Designing a minibinder against phosphoglycerate mutase

A loop tryptophan marks the binding site on this target, the 2,3-bisphosphoglycerate-dependent phosphoglycerate mutase from Microbacteriaceae. It shares the site with a cluster of arginines and histidines. All structures described here are computed models of the target with a 94-residue minibinder, and all binding outcomes are predictions drawn from them, not measurements.

Target sequence: MKTLVLVRHAKSAWADPTLADHDRPLNDRGRRDAPEMGRRLRERGTSPDTILSSTAVRARTTAEALATALAVDPAAVVLDERLYGSSPETILDIVAELDDGLSTALVVAHDPGLSDLAFRLSAEIEHMPTCAVAEFKFSARSWAELADADPVEIRFDTPR

Starting binder: GEPLPSGELVTFTLKRDGKKVKLIANKGYISDKAKKKLREVFKEYENNPDLTYEEFKEKIYEFLDEFFDAFYNKIYSEYFIKELQKALDEFEKQ

Structure prediction before any mutation:
Amino acid sequence: MKTLVLVRHAKSAWADPTLADHDRPLNDRGRRDAPEMGRRLRERGTSPDTILSSTAVRARTTAEALATALAVDPAAVVLDERLYGSSPETILDIVAELDDGLSTALVVAHDPGLSDLAFRLSAEIEHMPTCAVAEFKFSARSWAELADADPVEIRFDTPR
Amino acid sequence: GEPLPSGELVTFTLKRDGKKVKLIANKGYISDKAKKKLREVFKEYENNPDLTYEEFKEKIYEFLDEFFDAFYNKIYSEYFIKELQKALDEFEKQ
């Protein structure tokens, strides 16, 4: 059994036009939503073995808030530049590199790749708003199998 | 390099309460779906006297979150975003 949790980074600030896109921080809403969505995941019993995150400030900050709420060891939070603006295929390739001894992985990334992947896996989730959480369970034994597998359970939650 | 305004262009006009601005951008910097959505957001503000400018700006930020996350050509995305924000700042100052 493999559980893939997709999280779109929390709501970011647009007010400072001098910042590069990679460096845009969370806004006040995002700083509230990320811990709250982590709390909901913890209440459901979700226990990531690792958190993979884009290097973008908004993604990293979301991942840090989720790690705190989920009591994930900071050493198990891994930043990966390839997740910054990644396609569904790139996300799945990165996930396929995970140790098959890991059961649950959480990925913090960006649209449109994240929404496209969620739709590819679910056929129903057409859009992931910021800080949305899509949980996919697979009866697979390896992470490499997820690219061609159908999930056996899907859960979708949003901060609204 | 810097984004170029040349080529096939698209125009967005915002007007309300005697104020008017134009945003002009290269057609290739914005998808057809994003273009349609931005026009809808502008029309909502123009046609709804109860919608405040601050509420309109929040809808603009939601539009940016939906269509200008990290996937596209980042240089052209940043150019479009800066031109949009500049147009809105000019509108507000009138």

That tryptophan, target W14, lies against binder Y61, L64 and D65 in helix 2 and I81 in helix 3. From the loop between these helices, binder D69 reaches target R8, H9, R58 and H110. Each variant is built on, and compared with, the best design so far, called the template.

1. D65→E/Q85→Y. Binder D65 forms a salt bridge with target K11 and a hydrogen bond with W14, while binder Q85, in helix 3, bonds to the W14 backbone. Predicted affinity increases greatly, and this variant becomes the template. E65 gives up the salt bridge but adds hydrogen bonds to the side chain and backbone of target S12 and touches T130. Y85 keeps the backbone bond and rests against target P17. Longer reach at 65 and aromatic packing against proline could both help, but the variant does not separate them.

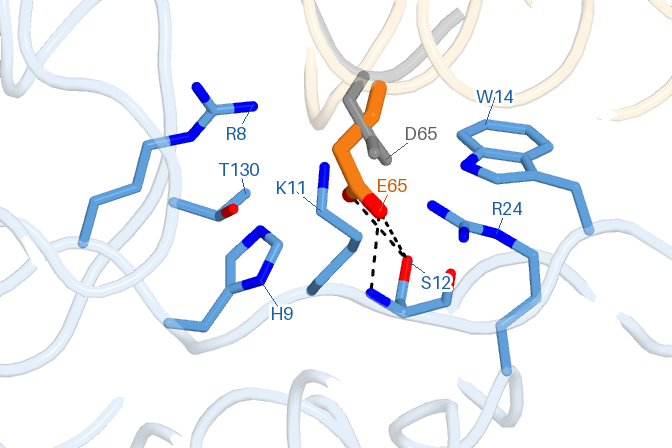
Binder D65→E, with the old side chain in gray, the new one in orange, and target residues including K11, S12, W14 and T130 in blue. In every panel, a dashed line is a polar contact in that particular model; the description keeps to bonds found in a majority of the models.

2. L64→K/Y72→R. Binder L64 leans on target W14, and Y72, in the binder's loop, covers target S86, S87 and P112. The pair brings a large decrease in predicted affinity. The binder cannot be placed reliably, so its new contacts are unknown. Replacing packing residues with positive charges near a basic site is plausibly costly, although neither mutation can be singled out.

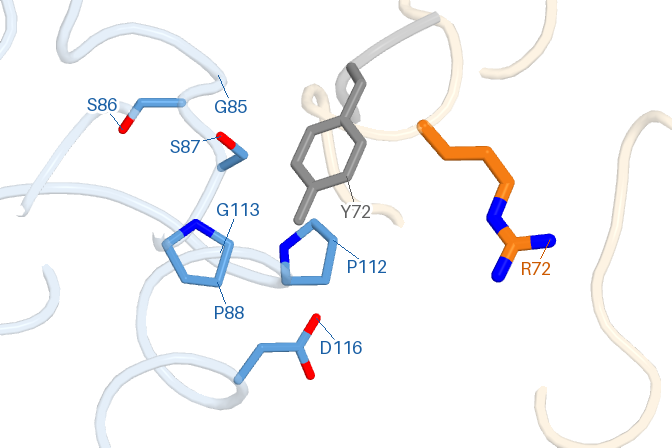
Y72→R near target S86, S87 and P112, with the variant laid onto the template's pose.

3. E65→L. The template's glutamate hydrogen-bonds to target S12 and W14 from helix 2. With leucine, predicted affinity decreases sharply, and no dependable binding geometry emerges. A hydrocarbon side chain offers neither charge nor hydrogen-bond acceptors, which probably makes it a poor match for this polar patch.

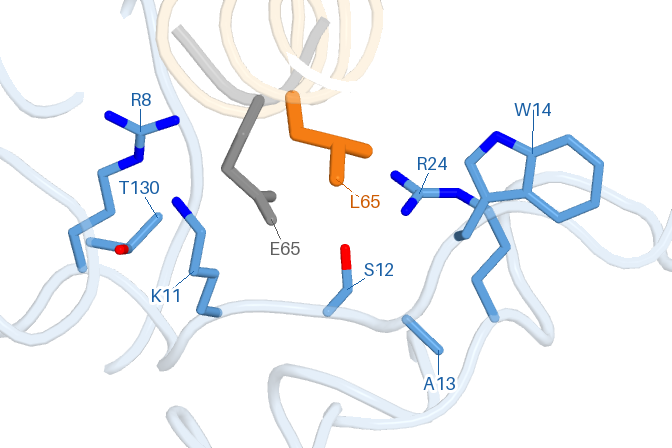
E65→L among target R8, K11, S12 and W14.

4. E65→Q. The same glutamate, with its bonds to target S12 and W14, gives way to a neutral amide of similar size. A large decrease in predicted affinity follows. Q65 retains the S12 bonds but loses the one to W14, and binder E62 picks up a salt bridge with target K11. Length alone seems insufficient: a carboxylate accepts hydrogen bonds at both oxygens and complements the positive residues nearby.

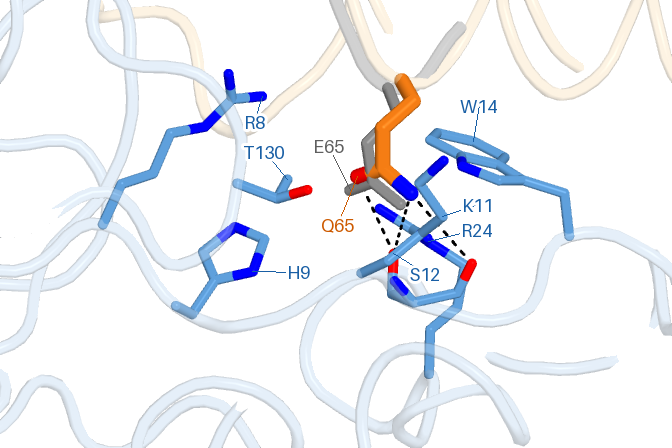
E65→Q beside target K11, S12, W14 and T130.

5. E65→D/Y85→W. Binder E65 engages target S12, W14 and T130, while binder Y85 meets target P17 and the W14 backbone. Predicted affinity decreases greatly. D65 pairs with target K11 but lets go of S12 and T130, W85 only grazes W14, and binder Y61 loses contact with target A15. Both mutations may contribute, since each removes hydrogen bonding to the same target loop.

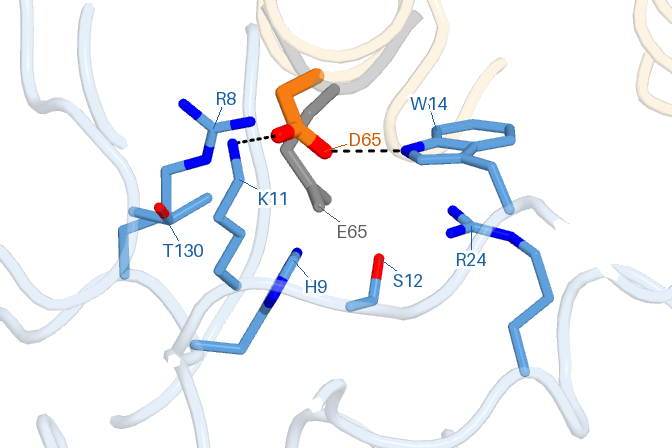
E65→D with target R8, K11, S12 and W14.

6. D69→N. This binder loop aspartate forms salt bridges with target R8 and R58 and hydrogen bonds with H9, H110 and the D111 backbone. The decrease in predicted affinity is large. N69 keeps only the D111 backbone bond, and binder A70 and K74 lose contacts too. Because asparagine nearly matches aspartate in shape, the negative charge is probably what secures the loop among the arginines.

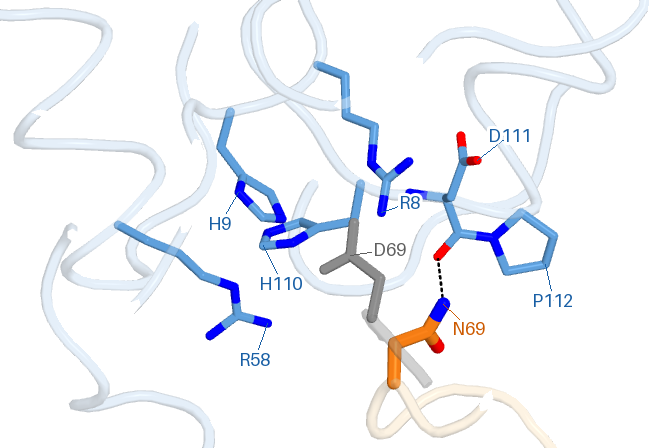
D69→N amid target R8, H9, R58 and H110.

7. E65→K. This mutation reverses the charge of the binder side chain that bonds to target S12 and W14. Predicted affinity decreases steeply, and the modeled placement is too uncertain to interpret. Lysine's ammonium group cannot accept those hydrogen bonds and is likely repelled by target R8 and K11.

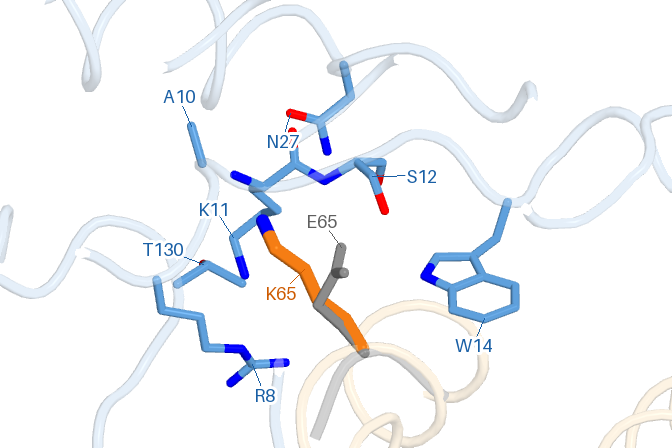
E65→K near target R8, K11, S12 and W14, with the variant superimposed on the template's pose.

8. Y85→W. Here the only change is to the helix 3 tyrosine, which touches target P17 and bonds to the W14 backbone. Predicted affinity decreases. W85 still lies against P17 but lacks the hydrogen bond. Elsewhere, binder E65 loses target T130 and gains salt bridges with R8 and R24, which do not rescue the variant. The likely lesson is that tyrosine's hydroxyl supplies something a larger ring does not.

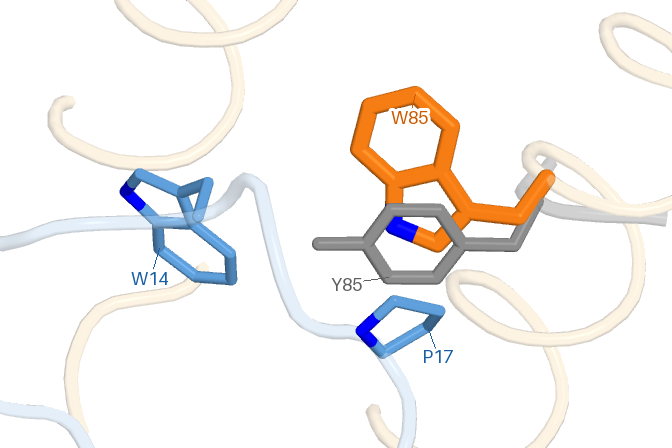
Y85→W next to target W14 and P17.

9. K22→E. Binder K22 sits in strand 2 and has no consistent contact with the target. The charge reversal increases predicted affinity, and E22 is carried forward in the template. The glutamate has no regular target partner either, so contacts do not explain the gain. A more negative binder may suit the basic site at long range, or the binder's own fold may benefit.

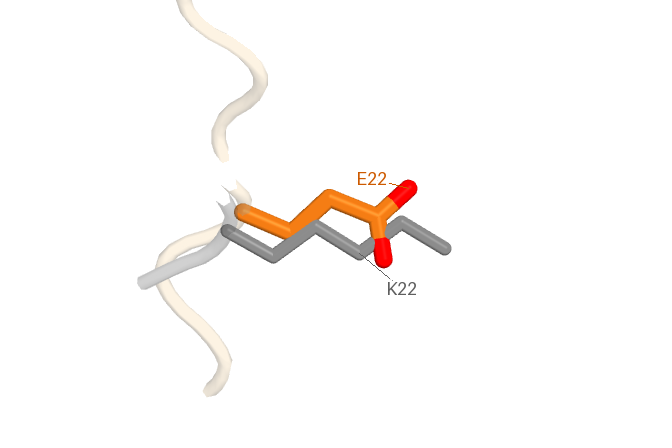
K22→E, with no target residue close enough to be drawn.

10. L64→Q. The helix 2 leucine presses against the indole ring of target W14. Glutamine produces a large decrease in predicted affinity and leaves the binder without a well-defined position. This single mutation suggests that W14 needs a nonpolar partner here, a reading that also fits the lysine in variant 2.

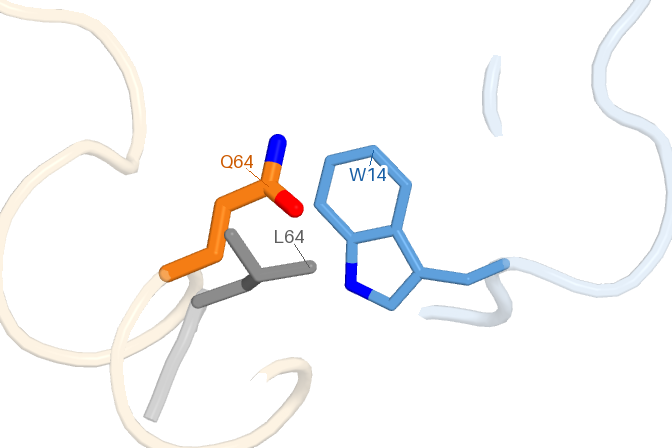
L64→Q beside target W14.

11. E62→D. Binder E62, in helix 2, makes only glancing contact with target K11. Predicted affinity is essentially unchanged, and the template keeps E62. The aspartate forms a salt bridge with K11, while binder E65 loses its hydrogen bond to target W14. These changes may cancel, or a surface salt bridge may be worth little in water.

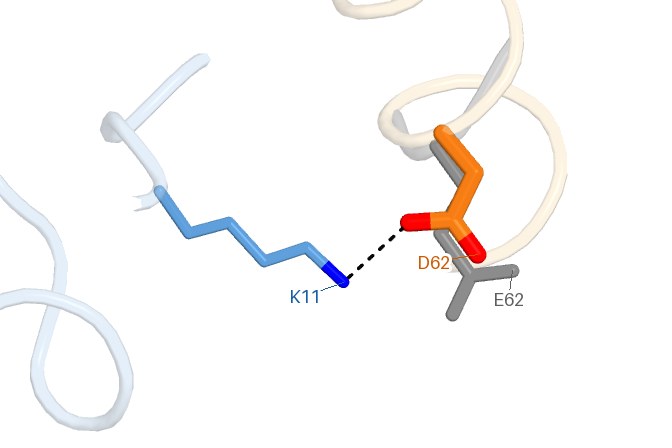
E62→D beside target K11.

12. Y85→W. The tyrosine that meets target P17 and the W14 backbone is now replaced in the template carrying E22. The result is a decrease in predicted affinity. As in variant 8, tryptophan preserves the proline contact and loses the hydrogen bond. This time no other contacts shift, which strengthens the inference that the bond matters.

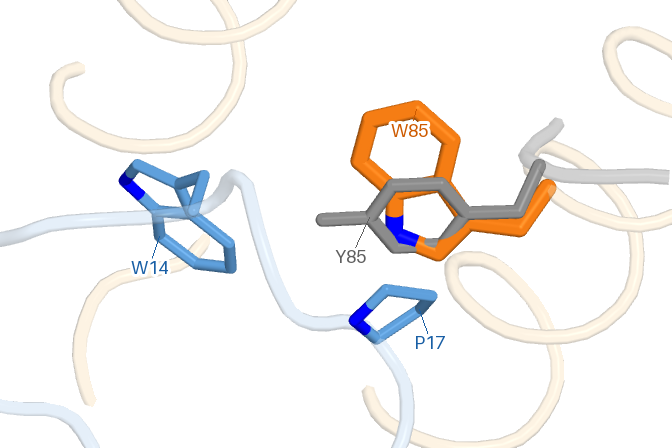
Y85→W with target W14 and P17.

13. F68→W. Binder F68 lies in the loop after helix 2, just brushing target W14, D21 and R24. Enlarging its ring greatly decreases predicted affinity. W68 still only skims W14 and R24, and binder E65 gains a salt bridge with R24, so the contacts offer no clear explanation. The extra bulk might disturb the shape of the loop that presents binder D69.

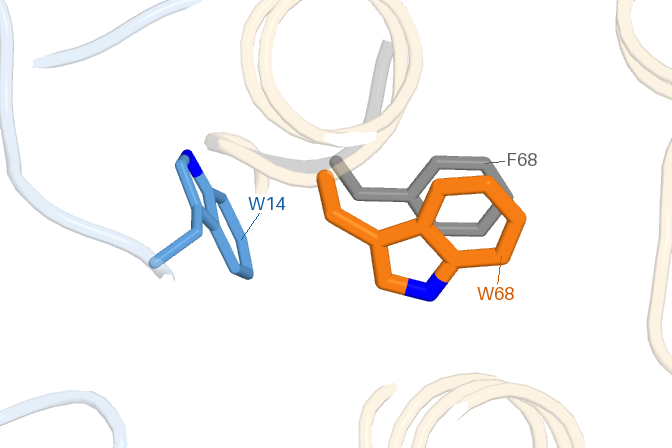
F68→W near target W14.

14. F71→S. In the current template, this binder loop phenylalanine rests against target D21. Predicted affinity increases, and S71 joins the template. Serine itself makes only faint contact with target D111 and P112. However, binder D69 now also packs against target R8, and binder Y72 gains contact with target G113 and a hydrogen bond to D116. Removing the ring probably lets the neighboring residues settle more closely.

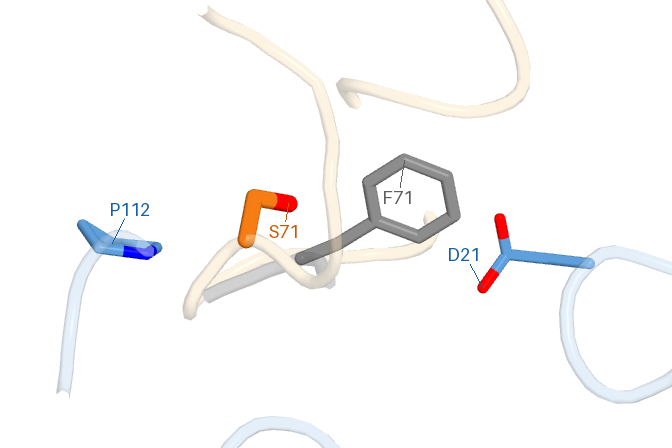
F71→S with target D21 and P112.

15. R16→K. Binder R16, in strand 1, has no lasting contact with the target. Predicted affinity holds about steady, so the template retains arginine. Lysine likewise finds no stable partner, and conserving the charge away from the interface presumably changes little.

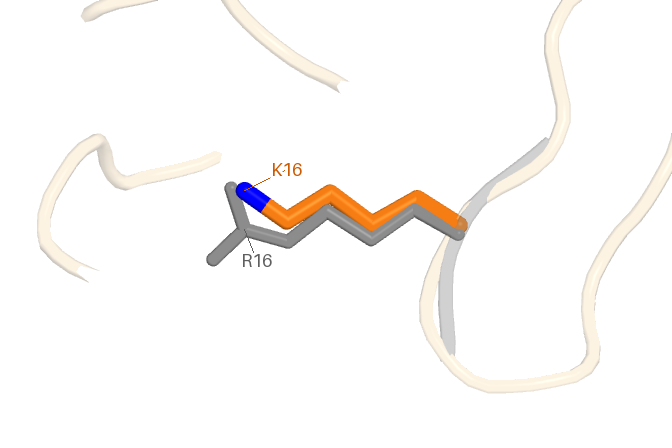
R16→K, with no target residue near enough to show.

16. E65→D. Binder E65 now lies against target K11, S12 and T130 and hydrogen-bonds to S12 and W14. Shortening it by one methylene decreases predicted affinity. D65 keeps the W14 bond and forms a salt bridge with K11, but loses S12 and T130. Together with variant 4, this suggests that the position needs both charge and reach.

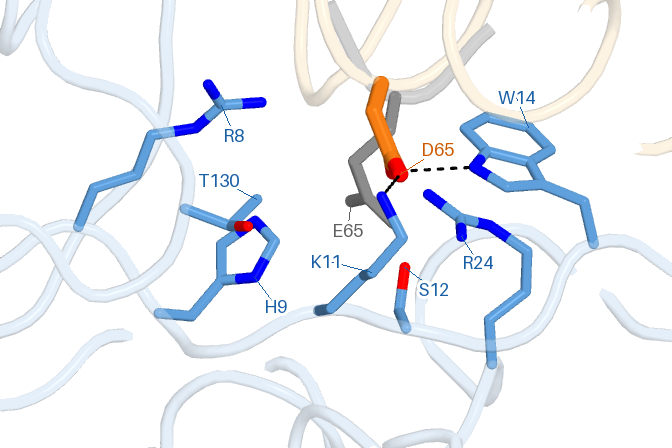
E65→D among target K11, S12, W14 and T130.

17. D69→S. The binder's aspartate bridges target R8 and R58 and bonds to H9, H110 and the D111 backbone. With serine, predicted affinity decreases greatly. Only a hydrogen bond from its backbone to R58 remains, and binder A70 and Y72 also shed contacts. As with asparagine, losing the carboxylate appears to loosen the surrounding loop.

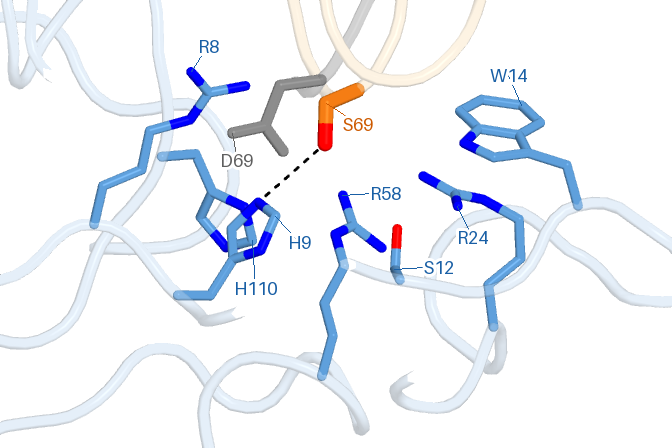
D69→S amid target R8, H9, R58 and H110.

The best design overall is variant 14, which carries K22→E/D65→E/F71→S/Q85→Y. Its predicted affinity is far higher than that of the starting binder, and its interface is modeled with confidence.

Final binder: GEPLPSGELVTFTLKRDGKKVELIANKGYISDKAKKKLREVFKEYENNPDLTYEEFKEKIYEFLEEFFDASYNKIYSEYFIKELYKALDEFEKQ

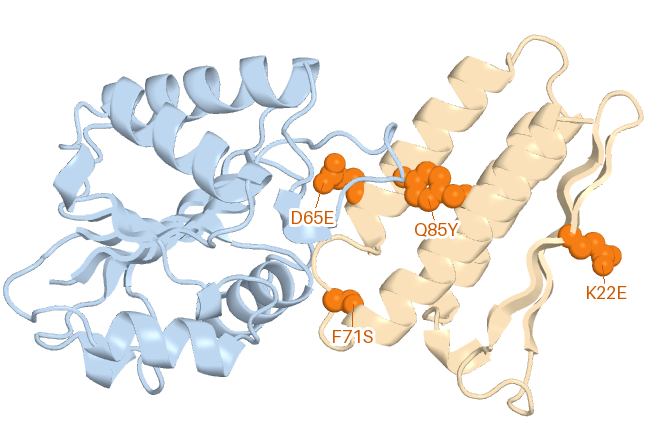
The final complex, with the target in pale blue, the binder in pale orange, and the side chains changed by K22→E/D65→E/F71→S/Q85→Y as orange spheres.

For this target, the predictions favor a binder anchored by well-placed carboxylates. Aspartate at binder position 69 engages target R8, R58, H9 and H110, and glutamate at 65 reaches target S12 and W14. Neutral replacements fare poorly at both positions, even when they preserve shape, and a shorter or positive side chain is also disfavored at 65.

Around target W14, the favored design supplies nonpolar packing from binder Y61 and L64, and a polar residue at 64 is best avoided. Tyrosine is preferred to tryptophan at 85, apparently because it both covers target P17 and bonds to the W14 backbone. Binder A70 and K74 lie against target Y84, and binder Y72 extends the interface to target P112 and D116, although none of these binder positions, nor 61, is varied alone.

In the binder's loop, the predictions discourage extra bulk, preferring phenylalanine to tryptophan at 68 and serine to phenylalanine at 71. Away from the interface, they favor glutamate over lysine at 22. They give no reason to trade an existing hydrogen bond to target S12 or W14 for a salt bridge to target K11.